The target was an HPt domain-containing protein from Vibrio.

Target sequence: MIDLTHFWNAADHDPVLAQQLAEMYIDTVQQTAAQVDDALNNDDRHMICELVHRLKGSTAILGFSQQQSTLDELYQYSKSATMIELTSMPHDIQTLLSPILDRLRREFTE

Starting nanobody, numbered sequentially along the chain: QVQLVESGGGLVQVGGSLRLSCVVSGSIGSISIMGWYRQAPGKRREMVADILTDGTTDYAGSVKGRFTISRDNAKKTSYLQMNNVKPEDTGVYYCRLLSTGVYWGQGTQVTVSS

Backbone model:
Amino acid sequence: MIDLTHFWNAADHDPVLAQQLAEMYIDTVQQTAAQVDDALNNDDRHMICELVHRLKGSTAILGFSQQQSTLDELYQYSKSATMIELTSMPHDIQTLLSPILDRLRREFTE
Amino acid sequence: QVQLVESGGGLVQVGGSLRLSCVVSGSIGSISIMGWYRQAPGKRREMVADILTDGTTDYAGSVKGRFTISRDNAKKTSYLQMNNVKPEDTGVYYCRLLSTGVYWGQGTQVTVSS
């Protein structure tokens, strides 16, 4: 189960800020997966790398360090893997982060 | 060193079933995604299914309802149960691990015949 202790710390224990951060993060993950898919269609490795790097940072700031570590592996992979191998990236992002999204939805957005 | 070994491929009749296995040797880490990809003749390698350590799954639309991915964390093994197979399921199936790095198996051939 996803531990929200560090997430609440990032939200300064403020329920209004926590809800705002949760909604922003959920949107960010969904948008990032779609943007990586678009970048794959354009063979744009630089954009894939930037998108994953930013998602790693957002995930770390909100205190999800285990998922951040796996996103760092995806980031390193994005710099050197073939574009064919990177076609998995949107699904990797969604599969890895869906437990966080499900937990945040239950806690803050129903 | 992390190594992935696939087994279970072969010839299967249309509408039949086949079960693929992938065993990981080496460390998996606390969070991992095990997955199966396939490459048909003349096509790009595509994701078929993946499964996170906690059992969360995702499937390609073309296999939803027919294929089931599962994993046994104690055995460091993933399984792909392929039911109601179609000619378009023919290809080389690769297992994949995302953990302390991204790792691929050597692939196992699945051929669907009428």
């Amino acid at each position: 189960m996803i531990d929200l202790t560090h997430f609440w710390n990032a939200a300064d224990h403020d329920p209004v800020l926590a809800q705002q951060l949760a909604e922003m993060y959920i949107d960010t993950v969904q948008q990032t997966a779609a943007q990586v898919d678009d970048a794959l269609n354009n063979d744009d490795r630089h954009m894939i790398c930037e998108l994953v790097h930013r998602l790693k940072g957002s995930t770390a700031i909100l205190g999800f360090s285990q998922q951040q570590s796996t996103l760092d592996e995806l980031y390193q992979y994005s710099k050197s893997a073939t574009m064919i191998e990177l076609t998995s990236m949107p699904h990797d992002i969604q599969t890895l982060l869906s437990p966080i999204l499900d937990r945040l939805r239950r806690e803050f957005t129903e | 060193q992390v190594q992935l070994v696939e087994s279970g491929g072969g010839l299967v009749q249309v509408g039949g079933s086949l079960r693929l296995s992938c065993v990981v040797s080496g460390s998996i880490g606390s969070i991992s995604i095990m997955g199966w990809y396939r490459q048909a003749p003349g096509k790009r390698r595509e994701m078929v299914a993946d499964i996170l350590t906690d059992g969360t799954t995702d499937y390609a639309g073309s296999v939803k309802g027919r294929f089931t991915i599962s994993r046994d964390n104690a055995k460091k093994t993933s399984y792909l149960q392929m039911n109601n197979v179609k000619p378009e399921d023919t290809g080389v199936y690769y297992c994949r691990l995302l953990s302390t790095g991204v790792y691929w198996g050597q692939g196992t051939q699945v051929t669907v015949s009428s």

All structures and binding effects were computed, and none was tested experimentally.

Step 1, p.Ile31Leu/p.Asp58Ser, came out ahead in the prediction and became the parent sequence. In CDR1, leucine lay against target Gln66, Gln67 and Leu96, as isoleucine had, while binder position 58 still only grazed target His91 and Thr95. These unchanged contacts did not explain the gain.

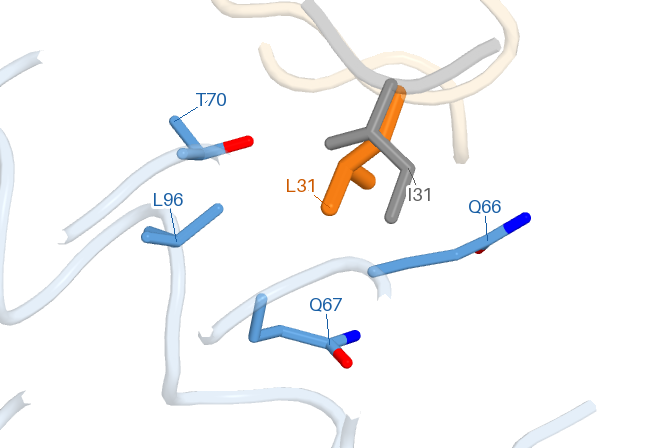
The p.Ile31Leu edit, with the old side chain gray, the new one orange, and target Gln66, Gln67, Thr70 and Leu96 blue. Here and below, any dashes link polar atoms that lie close in one sampled model; the text counts only contacts that most of the models share.

In step 2, p.Leu31Arg/p.Leu98Phe, computed binding dropped sharply, and the parent sequence was kept. No reliable complex emerged. Binder Leu31 had touched target Leu96, and Leu98 in CDR3 had rested against target Thr70, Leu74 and Asp92. Charge or extra bulk may have suited these partly nonpolar sites poorly.

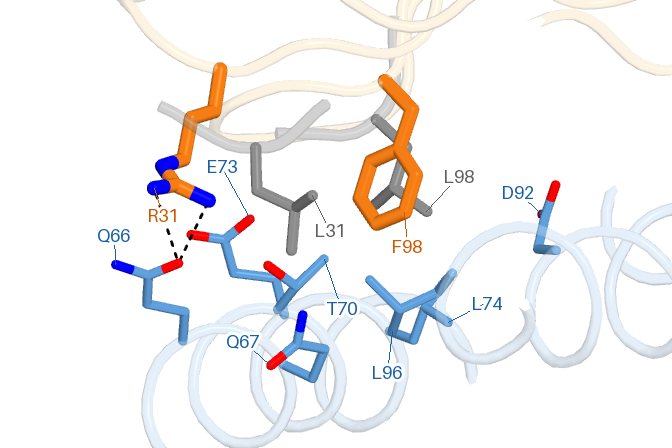
Edits p.Leu31Arg/p.Leu98Phe near target Gln66, Thr70, Leu74 and Leu96.

Step 3, p.Thr56Pro/p.Ser58Asp, was predicted to improve binding and was carried forward, restoring Asp58. Both CDR2 positions stayed peripheral, with Pro56 brushing target Ser98 and Pro99. Binder Arg45, Arg96 and Trp104 gained packing against target Ile84, Ser88 and Glu85, respectively. Proline may have stiffened the loop, though its effect was not isolated.

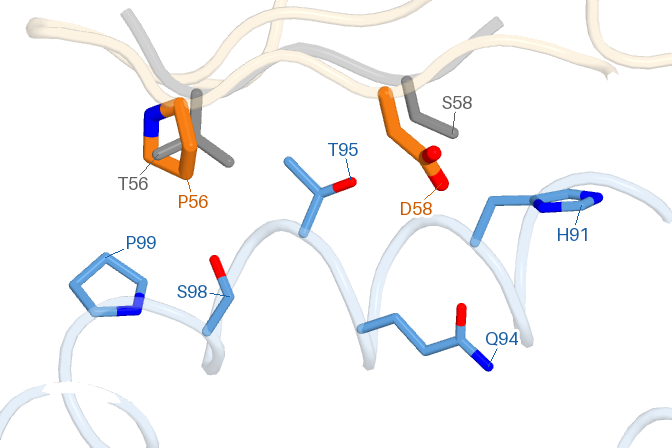
Edits p.Thr56Pro/p.Ser58Asp beside target Gln94, Thr95, Ser98 and Pro99.

Step 4, p.Asp50Ser/p.Val102Leu, was expected to hurt badly and was discarded. Binder Asp50 had hydrogen-bonded to target Thr95, and Val102 had leaned on target Tyr77. The variant could not be placed reliably, despite removing a negative charge near target Asp92.

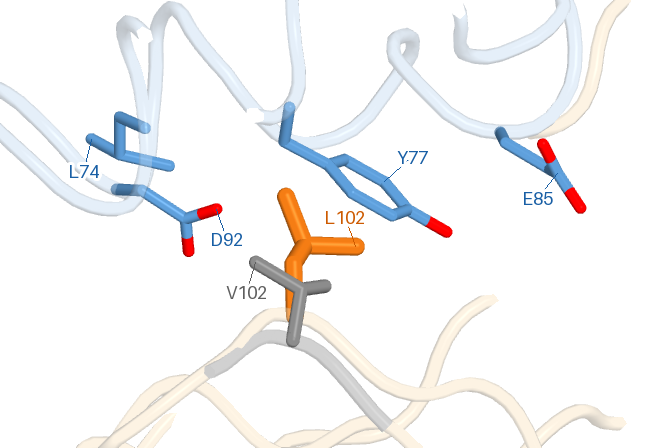
The p.Val102Leu edit among target Leu74, Tyr77, Glu85 and Asp92.

Step 5, p.Leu31Gly/p.Asp50Asn, fell far behind in the prediction and was dropped. Its binding geometry was uncertain. Glycine removed the side chain that had met target Leu96 and perhaps loosened CDR1, while asparagine neutralized binder position 50. Either could have been responsible.

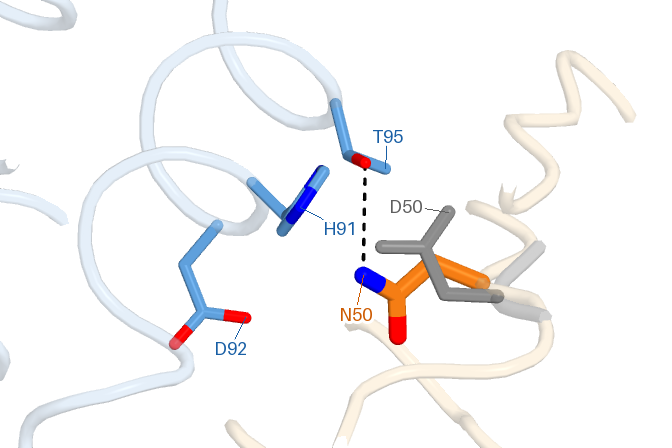
The p.Asp50Asn edit beside target His91, Asp92 and Thr95.

With p.Asp58Asn/p.Arg96Met in step 6, computed binding went far down, so neither edit was kept. The nanobody docked differently, with Asn58 on target Arg54 and Met96 on target Met24. Binder Arg96 had formed a salt bridge with target Asp92 and a hydrogen bond with target Ser88. Methionine could replace neither, which plausibly freed the binder to move.

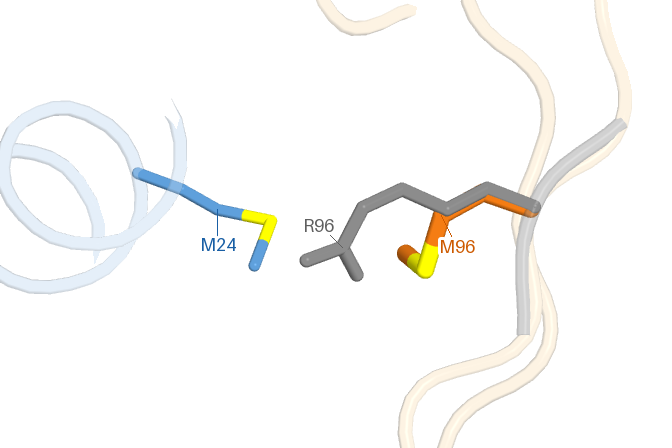
The p.Arg96Met edit near target Met24, with the old binder overlaid on the new pose.

Step 7, p.Arg96Gly/p.Leu98Ile, was predicted to impair binding severely and was rejected. No dependable arrangement was found. Glycine removed the charge paired with target Asp92, and isoleucine moved a side-chain branch beside target Leu74, so both polar anchoring and fit may have suffered.

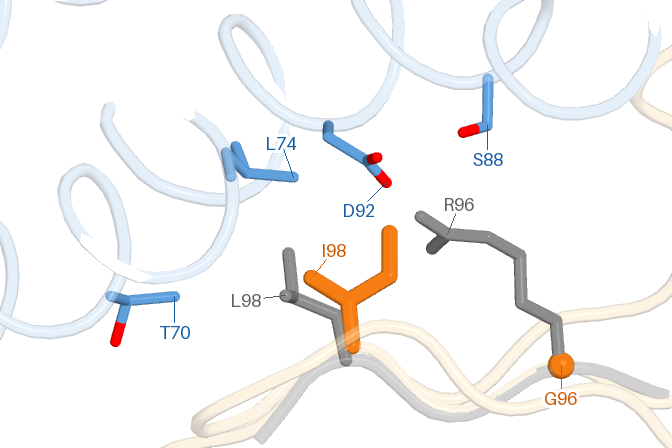
Edits p.Arg96Gly/p.Leu98Ile overlaid on the earlier pose, with target Leu74, Ser88 and Asp92.

Step 8, p.Arg96Gln/p.Leu98Met, came out far behind in the prediction and was set aside. Glutamine could still donate hydrogen bonds and methionine was still hydrophobic, yet the complex was unresolved. This suggested a need for arginine's charge, leucine's shape or both.

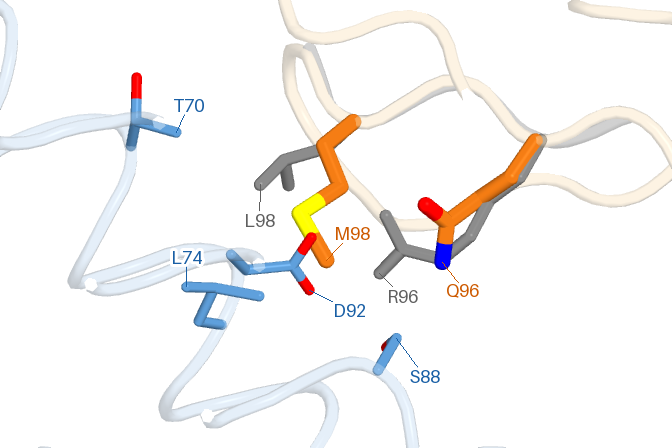
Edits p.Arg96Gln/p.Leu98Met overlaid on the earlier pose, with target Leu74, Ser88 and Asp92.

In step 9, p.Pro56Phe/p.Asp58Ser lowered computed binding, and the parent sequence stood. Both positions had only skimmed the surface. Now Phe56 pressed against target Thr95 and Ser98, and binder Ser58 hydrogen-bonded to that threonine. The added contacts did not explain the decline, though losing proline's rigidity may have mattered.

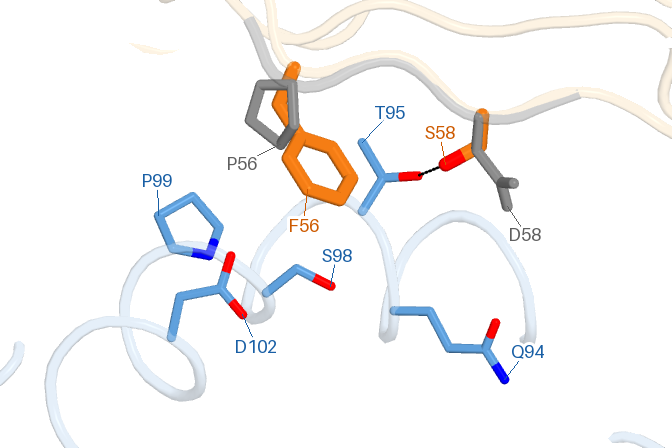
Edits p.Pro56Phe/p.Asp58Ser near target Thr95, Ser98 and Pro99.

Step 10, p.Asp54Asn/p.Val102Tyr, was expected to hurt and was not retained. Binder position 54 made no lasting contact in either form. Tyr102 kept valine's contact with target Tyr77, reached Leu74, and hydrogen-bonded to target Ser88, Asp92 and the Glu85 backbone. Among other shifts, binder Trp104 traded its hydrogen bond to target Tyr77 for one to that backbone. Accommodating the ring may have cost more than it returned.

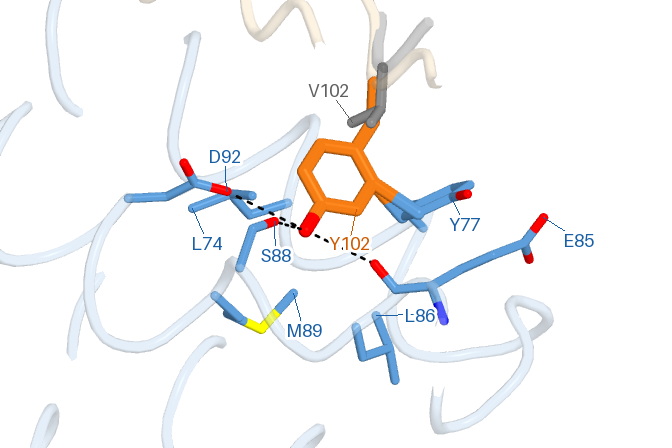
The p.Val102Tyr edit among target Tyr77, Glu85, Ser88 and Asp92.

Step 11, p.Asp50Ser/p.Val102Tyr, sent computed binding steeply down and was discarded. Ser50 preserved the hydrogen bond to target Thr95 but lost aspartate's packing there, while Tyr102 again bonded to target Ser88 and Asp92. The larger loss than in step 10 suggested that binder Asp50 was useful despite the like charge nearby.

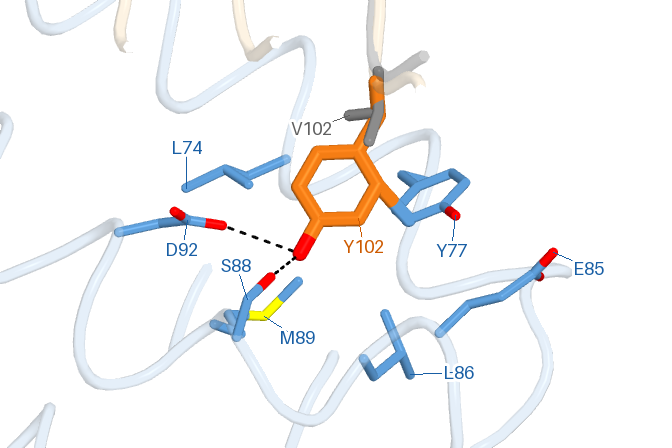
The p.Val102Tyr edit beside target Leu74, Tyr77, Ser88 and Asp92.

For step 12, p.Arg96Thr/p.Leu98Trp, the prediction was much weaker binding, and the parent sequence remained. No credible docking emerged. Threonine could not form the salt bridge to target Asp92, and tryptophan may have crowded target Thr70 and Leu74.

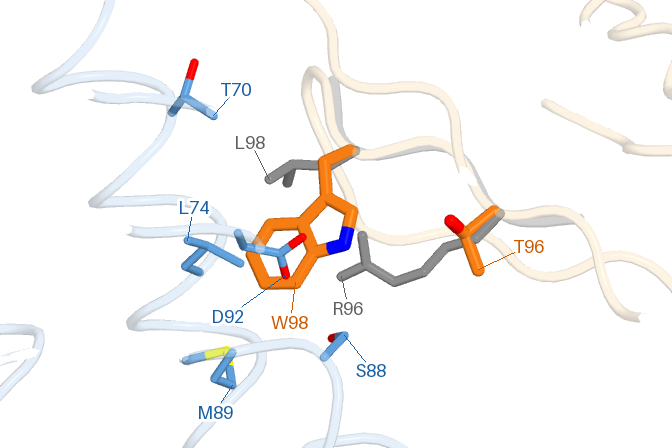
Edits p.Arg96Thr/p.Leu98Trp overlaid on the earlier pose, with target Thr70, Leu74 and Asp92.

Step 13, p.Leu52Arg/p.Thr100Arg, was predicted to impair binding greatly and was dropped. Binder Leu52 had covered target Leu96 and Pro99, whereas Thr100 had scarcely reached target Glu73. The variant's placement was uncertain, but putting a charge on that hydrophobic patch was a plausible cause.

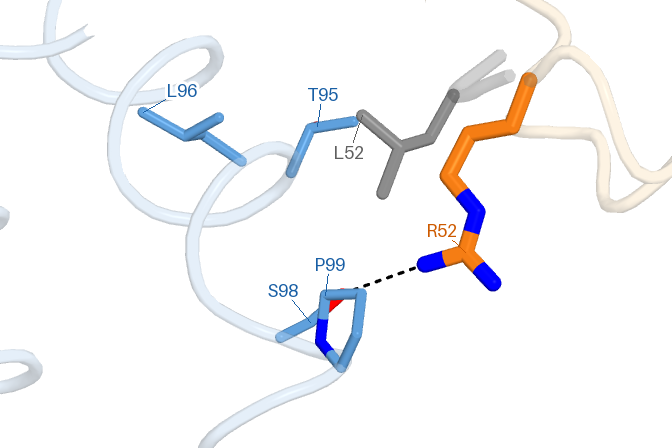
The p.Leu52Arg edit near target Thr95, Leu96 and Pro99.

Step 14, p.Asp50Gly/p.Leu98Pro, trailed far behind in the prediction and was rejected. It yielded no trustworthy complex. Glycine removed the side chain that had engaged target Thr95, and proline may have distorted CDR3 where leucine had met target Leu74.

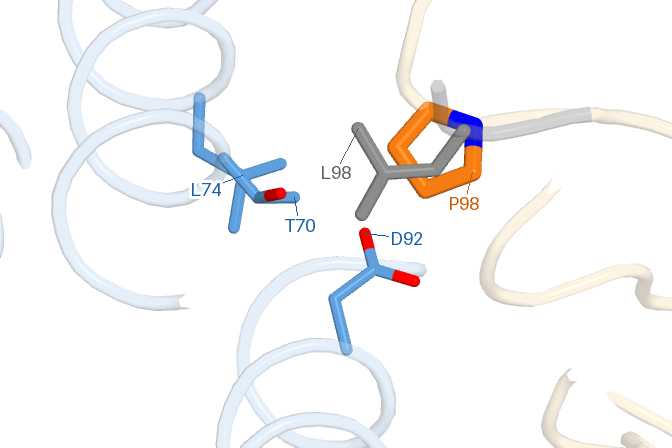
The p.Leu98Pro edit overlaid on the earlier pose, with target Thr70, Leu74 and Asp92.

In step 15, p.Leu98Ile/p.Gly101Asn, computed binding fell heavily, and neither edit survived. Ile98 held on to target Leu74 and Asp92 but lost Thr70, while binder Asn101, like glycine, only grazed target Glu73. Binder Ile33 left target Asp92, although Asp50 and Asp58 gained hydrogen bonds to target His91. Altered branching or lost glycine flexibility may have reseated the binder.

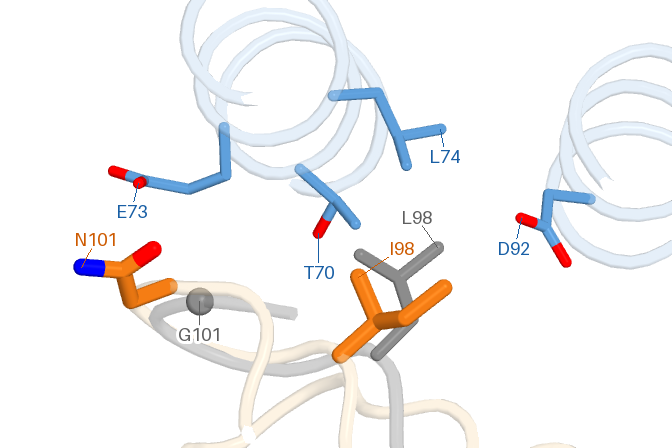
Edits p.Leu98Ile/p.Gly101Asn beside target Thr70, Glu73, Leu74 and Asp92.

Step 16, p.Ser30Tyr/p.Gly101Pro, was expected to hurt greatly and was set aside. Tyr30 replaced serine's hydrogen bond to target Gln66 with packing, and Pro101 brushed target Tyr77 instead of Glu73. Binder Ile33 lost target Leu96, and Asp50 lost its hydrogen bond to target Thr95 while gaining one to His91. As in step 15, CDR3 may have needed glycine.

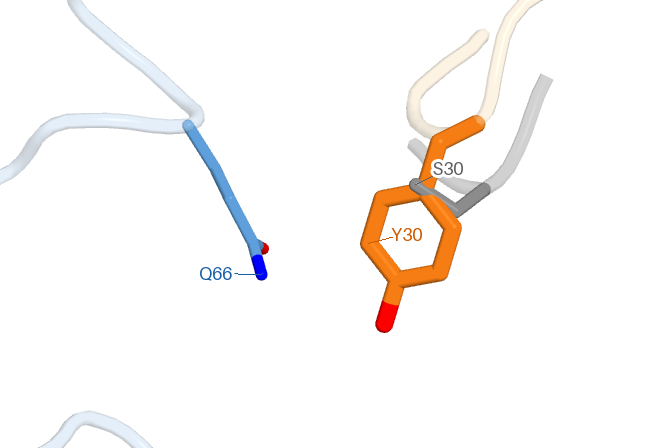
The p.Ser30Tyr edit beside target Gln66.

With p.Gly29Lys/p.Thr100Tyr in step 17, computed binding went up, giving a new parent sequence. Gly29 had made no stable contact, but Lys29 lay along target Ser69, Thr70 and Glu73, hydrogen-bonding to the serine and forming a salt bridge with the glutamate. Binder Tyr100 stayed marginal. The binder's Leu31 backbone and Asp58 gained hydrogen bonds to target Thr70 and His91, respectively, while Trp104 lost its bond to target Tyr77. The charge pair offered a plausible explanation, but neither edit was tested alone.

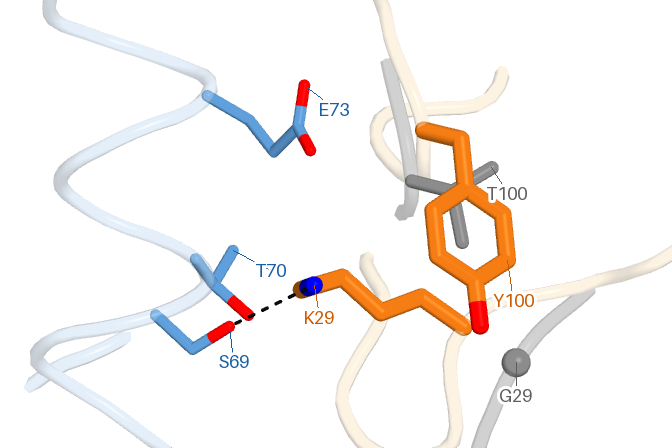
Edits p.Gly29Lys/p.Thr100Tyr near target Ser69, Thr70 and Glu73.

Step 18, p.Ile33Arg/p.Leu52Tyr, came out far behind in the prediction and was discarded. No convincing complex formed. Binder Ile33 had sat against target Asp92 and Thr95, and Leu52 against target Leu96 and Pro99. The larger replacements may not have fitted, even with an acidic partner available for arginine.

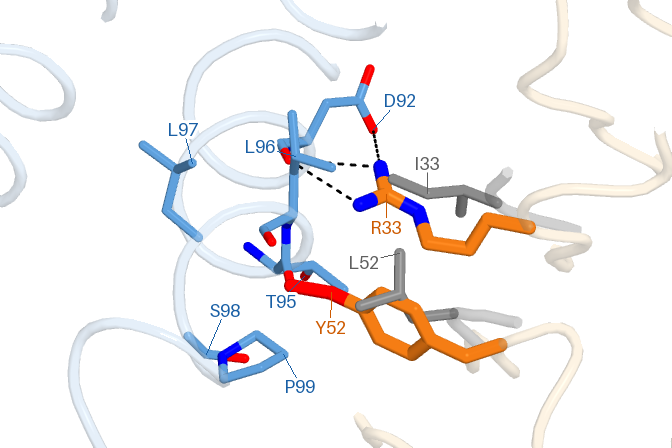
Edits p.Ile33Arg/p.Leu52Tyr among target Asp92, Thr95, Leu96 and Pro99.

The best design, from step 17, carried p.Gly29Lys/p.Ile31Leu/p.Thr56Pro/p.Thr100Tyr. It was predicted to bind far better than the starting nanobody, through a confidently modeled interface.

Final sequence: QVQLVESGGGLVQVGGSLRLSCVVSGSIKSLSIMGWYRQAPGKRREMVADILTDGPTDYAGSVKGRFTISRDNAKKTSYLQMNNVKPEDTGVYYCRLLSYGVYWGQGTQVTVSS

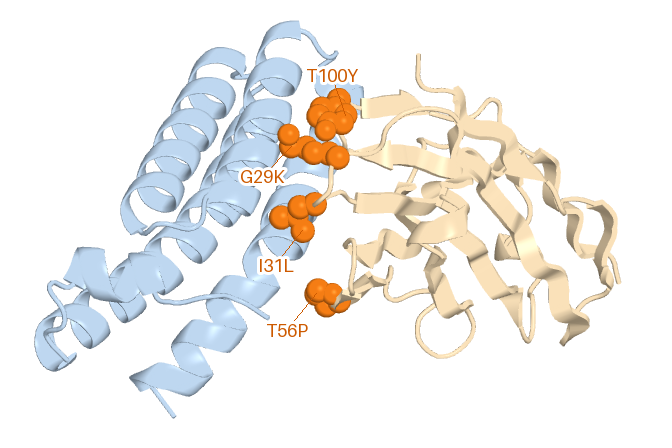
The final complex, with the target pale blue, the binder pale orange and side chains differing from the start as orange spheres.

On this helical surface, the predictions favored medium-sized aliphatic binder side chains: Leu31 and Leu52 around target Leu96, Ile33 against target Asp92 and Thr95, Leu98 against target Thr70 and Leu74, and Val102 on target Tyr77. They also favored polar anchors, with binder Arg96 paired to target Asp92 and Ser88, Lys29 to target Glu73, and Asp50 to target Thr95. Binder Pro56 and Gly101 appeared to suit the loops. Because edits came in pairs, each preference remained an inference. The predictions argued against replacing binder Arg96, Leu98, Asp50 or Gly101, putting arginine or aromatic rings at the aliphatic positions, and treating extra contacts alone as progress.